The target is a DUF5133 domain-containing protein, with this sequence: MIIPAEKELRSVLARFAQARIEHDVCPTGLTSRTLEDTTYTLCVMTGARTAEEALRTADALLEQYADRTSVSREDEALAA

The starting antibody Fv, numbered sequentially along each chain, is: VH: EVQLVESGGGLVQPGGSLKLSCAASGFTFSDSWMNWVRQAPGKGLEWVARIHTKANGYDTYYADSVKDRFTISRDDSKNTAYLQMNNLKTEDTAVYYCAREDFSGWKGFDYWGQGTLVTVSS VL: QTVVTQEPSLTVSPGGTVTLTCGSSTGAITNNNFVNWVQQKPGQAPRGLIGSFDKRFSGTPARFSGSLLGGKAALTLSGVQPEDEAEYYCLLETYISNVFGGGTKLTVL

The two are predicted to dock like this:
């Protein structure tokens, strides 16, 4: 599986979240298609078959990015 | 009836440019991802580029072989996808197909056009 | 750089059963990979058959089925017809790129 860049994953998550909110507030054909589109994008990005699975994978990736940032900060502090 | 019709192919010298069009009908074009795929004479299929919908920011992605030389775009008001090809090389000689990527029901590359031939030679 | 591998050619008798496979250089193909199957008959444009491993497109005959087999994507044709003679490509989709296999030339004899 290709690991997405953090910026790209966060962008897709934001679009999905917005689409979900808009559909919850106003369930129309347009908001439904937008939600389906952003769901598909998130699933292709994370290698998942459902939004639920995609969100779990995304959470794991976000933890990985944070851990790498923390390790880098610790390394810099040690070098100082 | 879903139709995709490519146009704009032809003969061009190395270093030249062409712009391909893919006119779509029979479906809501603005709801689909669009792809360009090429096939060199006697060879297999090679993916070239993808463009997302407005809902996904019109993001674009390219094969490494065409990156920085080709630009995919779309005009949703005209139901048309485009491929601007610059600095063409003889290796770019191929039939160029556009293909719809249908995310409804997780189907993928369901409809293809008939292709337009691009020949790059001196 | 991902390489997608298919059998170069296969032969099957009319009415027989054949399975085409699609493997990735980056590891086993699983339910987390998006795979399409595309048919191209001689002198014709490609035609989509199956998406997401096993979803037949409209107009795809029921004798075509997609599955996961031993870490590879598989396309099985049961009850092969003469008109199934074609080249079959698998396509591995990722977020940033798509990679076609080299194609399998299916001969019906």
């Amino acid at each position: 599986m290709i690991i997405p860049a953090e910026k790209e994953l966060r962008s897709v998550l934001a679009r999905f979240a917005q689409a979900r909110i808009e559909h919850d507030v106003c369930p129309t054909g347009l908001t439904s298609r937008t939600l389906e589109d952003t769901t598909y994008t998130l699933c292709v990005m994370t290698g998942a078959r459902t939004a639920e699975e995609a969100l779990r994978t995304a959470d794991a990736l976000l933890e990985q990015y944070a851990d790498r940032t923390s390790v880098s900060r610790e390394d810099e502090a040690l070098a100082a | 009836e879903v139709q995709l019709v490519e146009s704009g192919g032809g003969l061009v010298q190395p270093g030249g440019s062409l712009k391909l069009s893919c006119a779509a009908s029979g479906f809501t074009f603005s709801d689909s991802w669009m792809n360009w795929v090429r096939q060199a004479p006697g060879k297999g299929l090679e993916w070239v580029a993808r463009i997302h919908t407005k809902a996904n920011g019109y993001d674009t992605y390219y094969a490494d072989s065409v990156k920085d030389r080709f630009t995919i775009s779309r005009d949703d008001s005209k139901n048309t996808a485009y491929l601007q090809m610059n600095n063409l090389k003889t290796e770019d000689t191929a039939v160029y197909y556009c293909a719809r990527e249908d995310f409804s029901g997780w189907k993928g590359f369901d409809y293809w056009g008939q292709g337009t031939l691009v020949t790059v030679s001196s | 750089q991902t390489v997608v591998t298919q059998e170069p050619s296969l032969t099957v008798s009319p009415g027989g059963t054949v399975t085409l496979t699609c493997g990735s250089s980056t590891g086993a193909i699983t339910n987390n990979n998006f795979v399409n199957w595309v048919q191209q008959k001689p002198g014709q444009a490609p035609r989509g058959l199956i998406g997401s491993f096993d979803k037949r497109f409209s107009g795809t005959p029921a004798r075509f089925s997609g599955s996961l087999l031993g870490g590879k994507a598989a396309l099985t044709l049961s009850g092969v017809q003469p008109e199934d003679e074609a080249e079959y490509y698998c396509l591995l989709e990722t977020y940033i790129s798509n990679v076609f296999g080299g194609g399998t030339k299916l001969t019906v004899l």

Every structure and binding outcome described here is computed, and none has been measured.

Q: What happens when the heavy chain takes D31G in CDR-H1, N56D in CDR-H2 and E101R in CDR-H3 together?

A: The variant ranks worse than the starting design, which remains the baseline. Originally, heavy-chain D31 forms a salt bridge with target R33, N56 hydrogen-bonds to target R15, D37 and T41, and E101 hydrogen-bonds to target Y40. The variant cannot be placed reliably on the target, and no single replacement can be blamed.

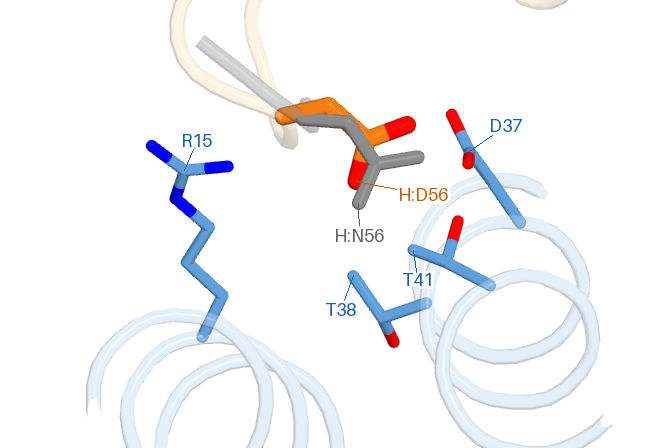
Heavy-chain N56D, with the old side chain in gray, the new one in orange, and target R15, D37, T38 and T41 in blue. Each close-up shows one of several predicted models, with close polar atoms joined by dashes; the text goes by what most predictions agree on, which may be fewer bonds.

Q: How does heavy-chain N56E fare on its own?

A: It is predicted to be deleterious. The asparagine hydrogen-bonds to target D37 and T41, whereas the glutamate variant has no dependable binding geometry. A longer, negatively charged side chain is probably a poor neighbour for the acidic D37.

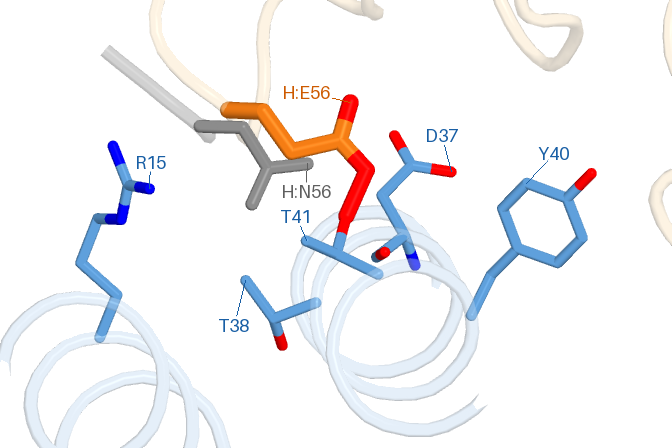
Heavy-chain N56E among target R15, D37, T38, Y40 and T41.

Q: What about heavy-chain S104G, in CDR-H3?

A: This replacement is predicted to be neutral, and the baseline keeps serine. Both residues only graze target E36, so the hydroxyl appears to contribute little.

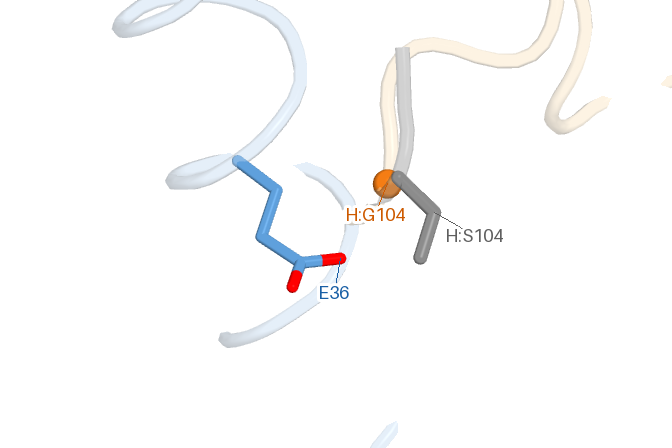
Heavy-chain S104G beside target E36.

Q: In CDR-L2, what does light-chain S52E do?

A: It brings a predicted loss. The serine sits just within reach of target R49, so a glutamate might seem a natural salt-bridge partner. Yet the modelled complex becomes uncertain, leaving no contacts to explain the result. A nearby opposite charge does not guarantee a useful pairing.

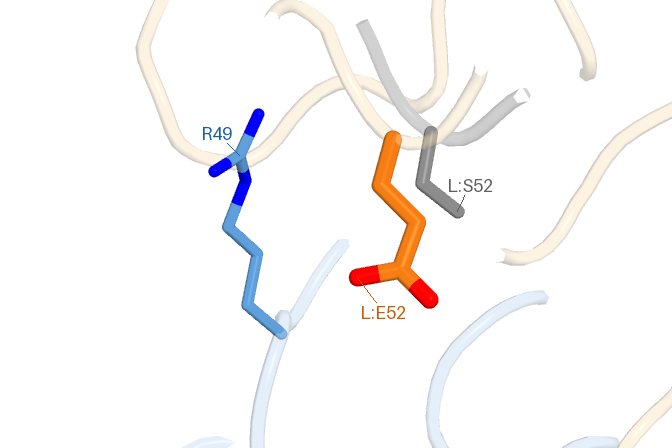
Light-chain S52E beside target R49.

Q: Suppose heavy-chain E101H and F103V, both in CDR-H3, are combined with light-chain F53M in CDR-L2. What follows?

A: The result is a large predicted gain, and this variant becomes the baseline. Heavy-chain H101 keeps the hydrogen bond to target Y40 and now also packs against it. Heavy-chain V103 still lies against target D37 and Y40 but gives up the phenylalanine's contact with E36. Light-chain M53 only brushes target R49, on which F53 rested.

Elsewhere, light-chain F34 gains packing with target R49, and light-chain Y95 with target P4 and V44, while heavy-chain T53 and light-chain E93 lose packing with target D37 and V44, respectively. Trading a negative charge for a ring near this acidic stretch of helix may help, but the replacements arrive together and none can be credited alone.

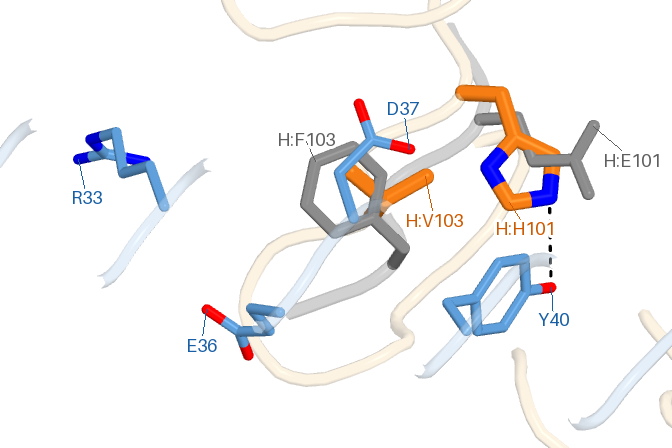
Heavy-chain F103V and E101H with target R33, E36, D37 and Y40.

Q: Heavy-chain T53N exchanges one small polar residue for another in CDR-H2. How does it rank?

A: It is inferior by the score. Position 53 still hydrogen-bonds to target D37, but heavy-chain W33 loses its own bond to that residue, and heavy-chain N56 shifts from the D37 side chain to its backbone. Heavy-chain H101 also stops packing against target Y40. The asparagine seems to preserve its own contact at its neighbours' expense.

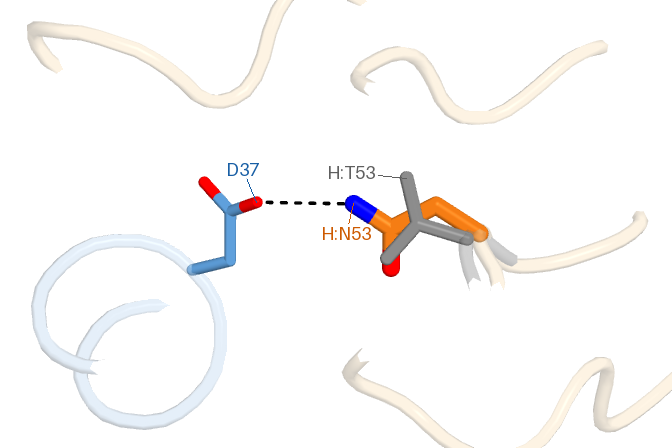
Heavy-chain T53N beside target D37.

Q: What is the effect of light-chain Y95M, in CDR-L3?

A: It is predicted to be damaging. The tyrosine spreads across a hydrophobic patch made of target I2, P4, V44 and M45, while methionine reaches only M45. Light-chain T94 also loses target I2, and heavy-chain H101 its packing with target Y40. A broad ring probably covers this surface better than a thin, flexible chain.

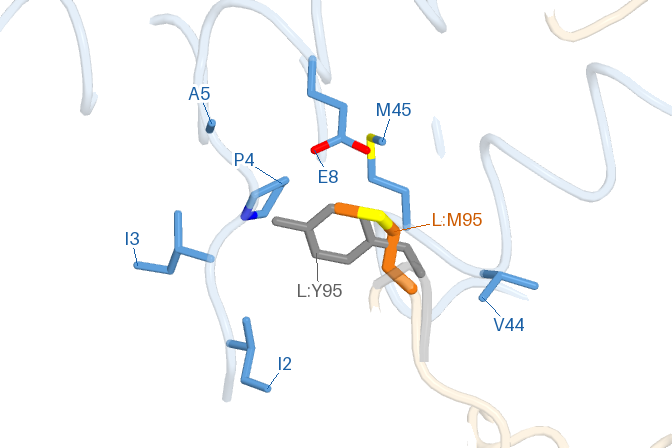
Light-chain Y95M with target residues including I2, P4, E8, V44 and M45.

Q: Back in CDR-H3, how does heavy-chain S104R compare with the baseline?

A: It ranks worse. Where serine hardly meets target E36, arginine forms a salt bridge with it, but also presses against the positively charged target R33. Heavy-chain H101 loses packing with target Y40, as do light-chain Y95 and I96 with target V44 and I2. Repulsion and these losses plausibly outweigh the new bridge, which would fit the tolerance for glycine here.

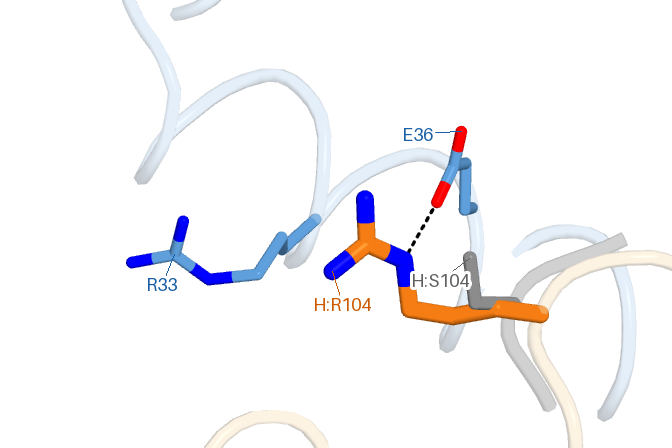
Heavy-chain S104R with target R33 and E36.

Q: Heavy-chain N56Q keeps the amide and adds one methylene. What comes of that?

A: A large predicted loss follows. The asparagine bonds to target R15, D37 and T41 and sits snugly against T41, but with glutamine no trustworthy arrangement of the complex emerges. Since glutamine is uncharged, length appears to matter here, and charge need not be the whole explanation for N56E.

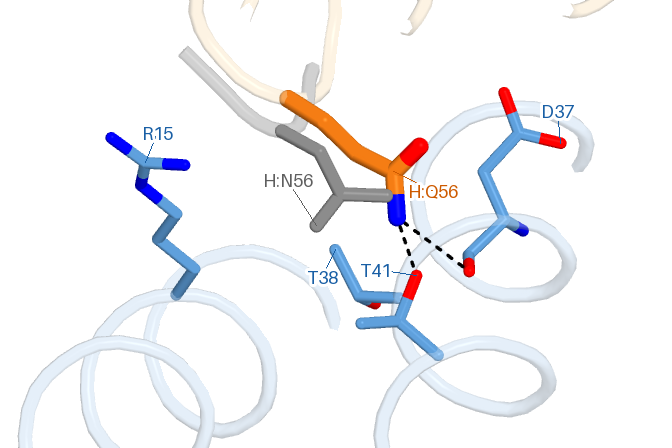
Heavy-chain N56Q among target R15, D37, T38 and T41.

Q: And if CDR-H2 takes an aromatic residue, through heavy-chain T53Y?

A: The variant ranks far worse. Threonine hydrogen-bonds to target D37, while the tyrosine variant is modelled too uncertainly for its contacts to be read. Together with T53N, this suggests a confined site that suits threonine's compact shape.

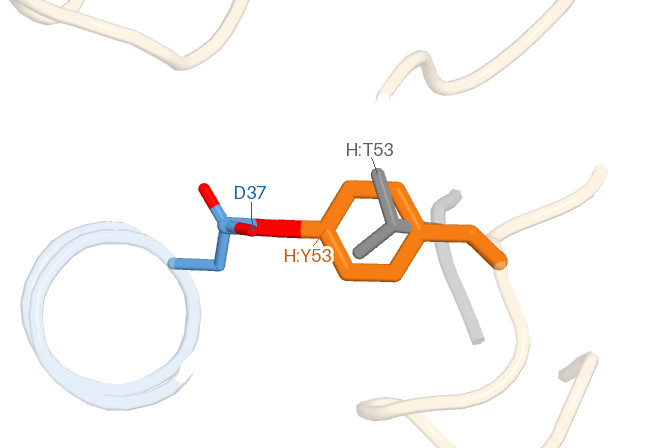
Heavy-chain T53Y beside target D37.

Q: What does heavy-chain W33R do in CDR-H1?

A: It is predicted to be advantageous and joins the baseline. Tryptophan hydrogen-bonds to target D37 and leans on Y40 and T41. Arginine forms a salt bridge with D37, keeps the Y40 packing and hydrogen-bonds to T41. Nearby, heavy-chain T53 regains packing with target D37, and heavy-chain N56 adds a bond to the D37 backbone and contact with target T38, although light-chain Y95 loses target V44. Replacing the bulky indole with a polar side chain may let CDR-H2 settle against the helix.

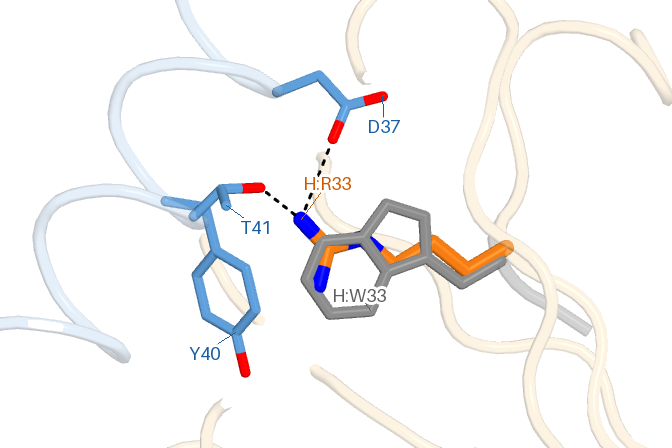
Heavy-chain W33R with target D37, Y40 and T41.

Q: On this baseline, where does heavy-chain N56W stand?

A: It is predicted to be strongly deleterious. Tryptophan touches a wider surface, covering target V12, R15, D37, T38 and T41, and still hydrogen-bonds to R15 and D37. However, the asparagine's bonds to T41 and the D37 backbone disappear. Heavy-chain T53 also lets go of target D37, and heavy-chain A55 of target T34. The large ring seems to disrupt the fit of the surrounding loop.

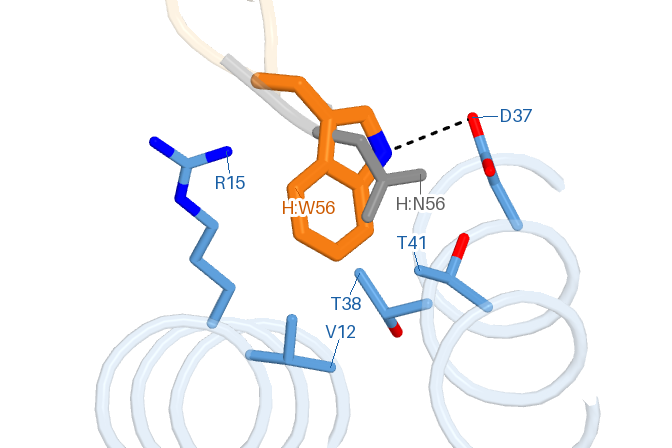
Heavy-chain N56W among target V12, R15, D37, T38 and T41.

Q: What happens when heavy-chain R33Q puts an amide in place of the positive charge?

A: The replacement is predicted to be tolerated, with little change in rank, and arginine stays in the baseline. Glutamine only skims target D37, Y40 and T41, giving up the salt bridge, packing and hydrogen bond. The advantage of W33R may therefore owe more to removing tryptophan than to arginine's particular contacts.

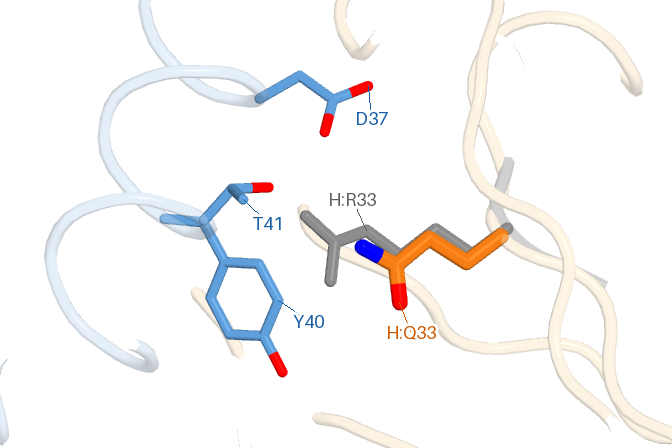
Heavy-chain R33Q with target D37, Y40 and T41.

Q: How does the design respond to heavy-chain D59F, in CDR-H2?

A: By the score, this variant is inferior. Aspartate forms a salt bridge with target R15, whereas phenylalanine merely lies against it. Heavy-chain N56 gains packing with target D37 but loses its backbone hydrogen bond with R15. This target arginine appears better served by a negative charge than by a ring.

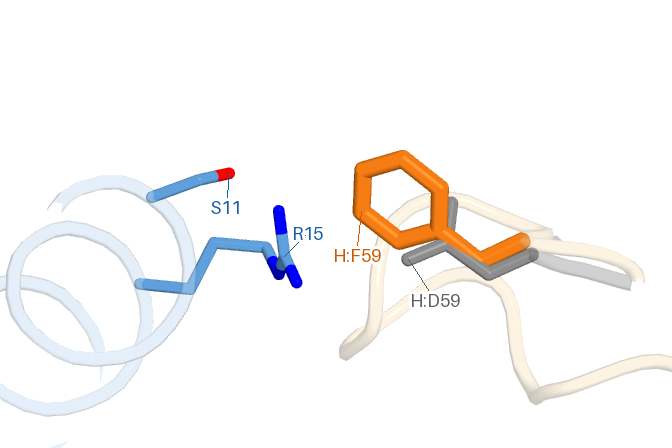
Heavy-chain D59F with target S11 and R15.

Q: What should we expect from light-chain F57V, in CDR-L2?

A: It is predicted to be beneficial, and valine is carried into the baseline. Neither residue makes a consistent contact with the target. The differences appear in CDR-L3, where light-chain E93 gains packing with target Y40 and V44, and light-chain Y95 with target E8. The effect is presumably indirect, and the contacts do not show how it arises.

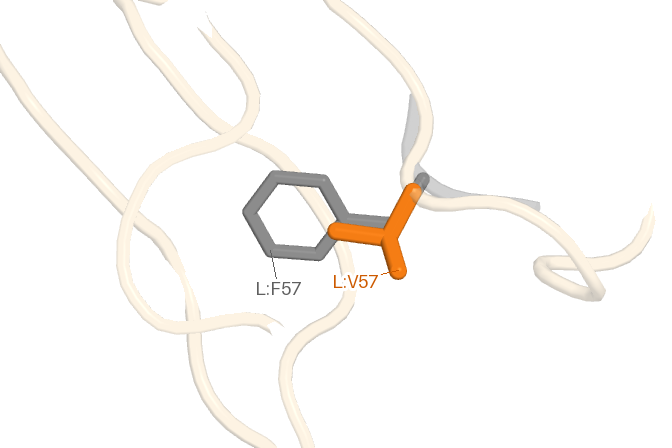
Light-chain F57V, with no target residue near enough to be drawn.

Q: Heavy-chain G57Y adds a side chain in CDR-H2. What is the outcome?

A: It ranks worse. Glycine scarcely reaches target R15, and tyrosine packs against it. Next door, however, heavy-chain N56 loses its bond to the target D37 backbone and its packing with T38 and T41. The added bulk, or the loss of glycine's backbone freedom, probably unseats that asparagine.

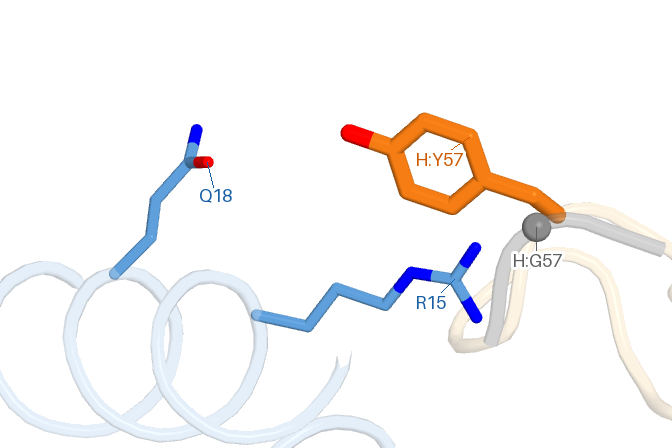
Heavy-chain G57Y with target R15 and Q18.

Q: What about heavy-chain W106L, in CDR-H3?

A: This is a predicted loss. Tryptophan spans target Y40, C43 and R49, while leucine keeps only Y40. Heavy-chain R33, heavy-chain N56 and light-chain E93 also lose packing with target Y40, T41 and V44, respectively. New hydrogen bonds, including those from light-chain N32 to target G47 and E53, apparently cannot make up for the indole's reach.

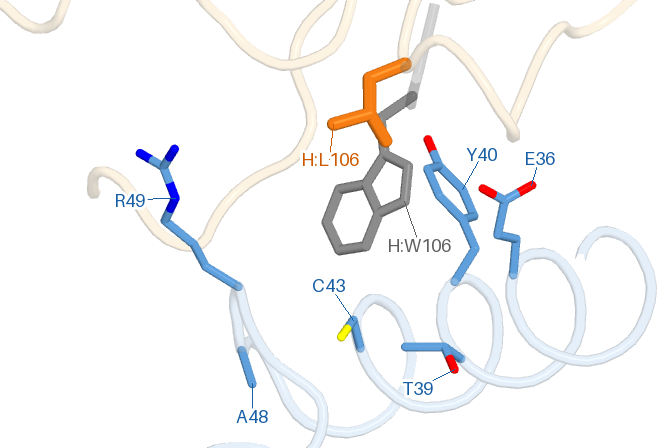
Heavy-chain W106L with target residues including Y40, C43 and R49.

Q: How does histidine compare with arginine, in heavy-chain R33H?

A: The two rank about the same, so the baseline is unchanged. Histidine hydrogen-bonds to target D37 but lacks arginine's salt bridge and its contacts with Y40 and T41. Heavy-chain N56 loses its bond to the D37 backbone, and light-chain E93 its contact with target V44, at no evident cost. As with glutamine, a polar residue less bulky than tryptophan seems sufficient.

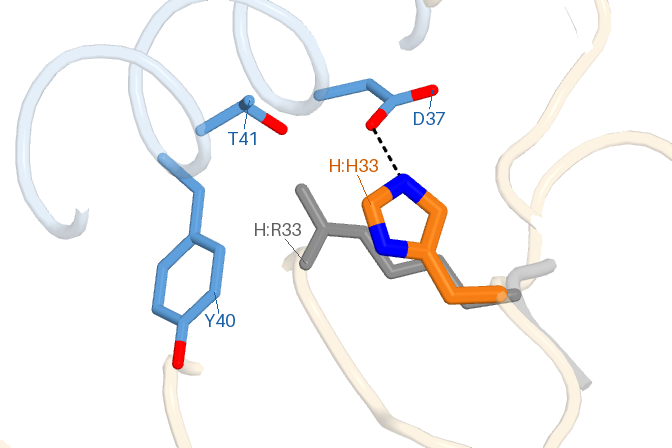
Heavy-chain R33H with target D37, Y40 and T41.

The best design overall carries heavy-chain W33R, E101H and F103V with light-chain F53M and F57V. It ranks far better than the start, and its interface is predicted with confidence. Its sequence is: VH: EVQLVESGGGLVQPGGSLKLSCAASGFTFSDSRMNWVRQAPGKGLEWVARIHTKANGYDTYYADSVKDRFTISRDDSKNTAYLQMNNLKTEDTAVYYCARHDVSGWKGFDYWGQGTLVTVSS VL: QTVVTQEPSLTVSPGGTVTLTCGSSTGAITNNNFVNWVQQKPGQAPRGLIGSMDKRVSGTPARFSGSLLGGKAALTLSGVQPEDEAEYYCLLETYISNVFGGGTKLTVL

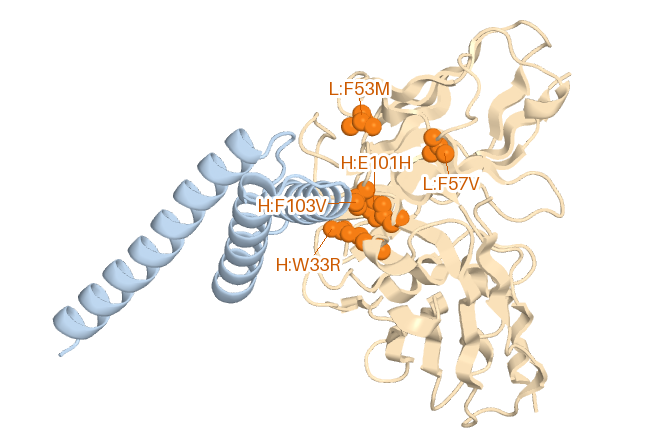
The whole final complex, with the target in pale blue, the binder in pale orange and the side chains that differ from the start as orange spheres.

What, then, does this target want from a binder? Around target D37 and T41, the predictions favor compact polar side chains, with asparagine at heavy-chain 56, threonine at 53 and glycine beside them at 57. Every replacement tried at these positions is predicted to be damaging. Heavy-chain 33 is more permissive, with arginine ranking above tryptophan, and glutamine and histidine about level with arginine. Aspartate is favored at heavy-chain 59, opposite target R15. Heavy-chain D31 likewise pairs with target R33, though it is never varied alone.

Around target Y40 and the neighbouring hydrophobic surface, the predictions favor broad aromatic residues at heavy-chain 106 and light-chain 95, supported in the model by light-chain F34 and E93. Heavy-chain H101 and V103 and light-chain M53 are favored as a set, and light-chain V57 appears to help from outside the interface.

The predictions argue against enlarging the small CDR-H2 residues, trimming heavy-chain W106 or light-chain Y95, and placing arginine at heavy-chain 104 or glutamate at light-chain 52. They also discourage a new contact that costs neighbouring residues theirs, especially around target D37.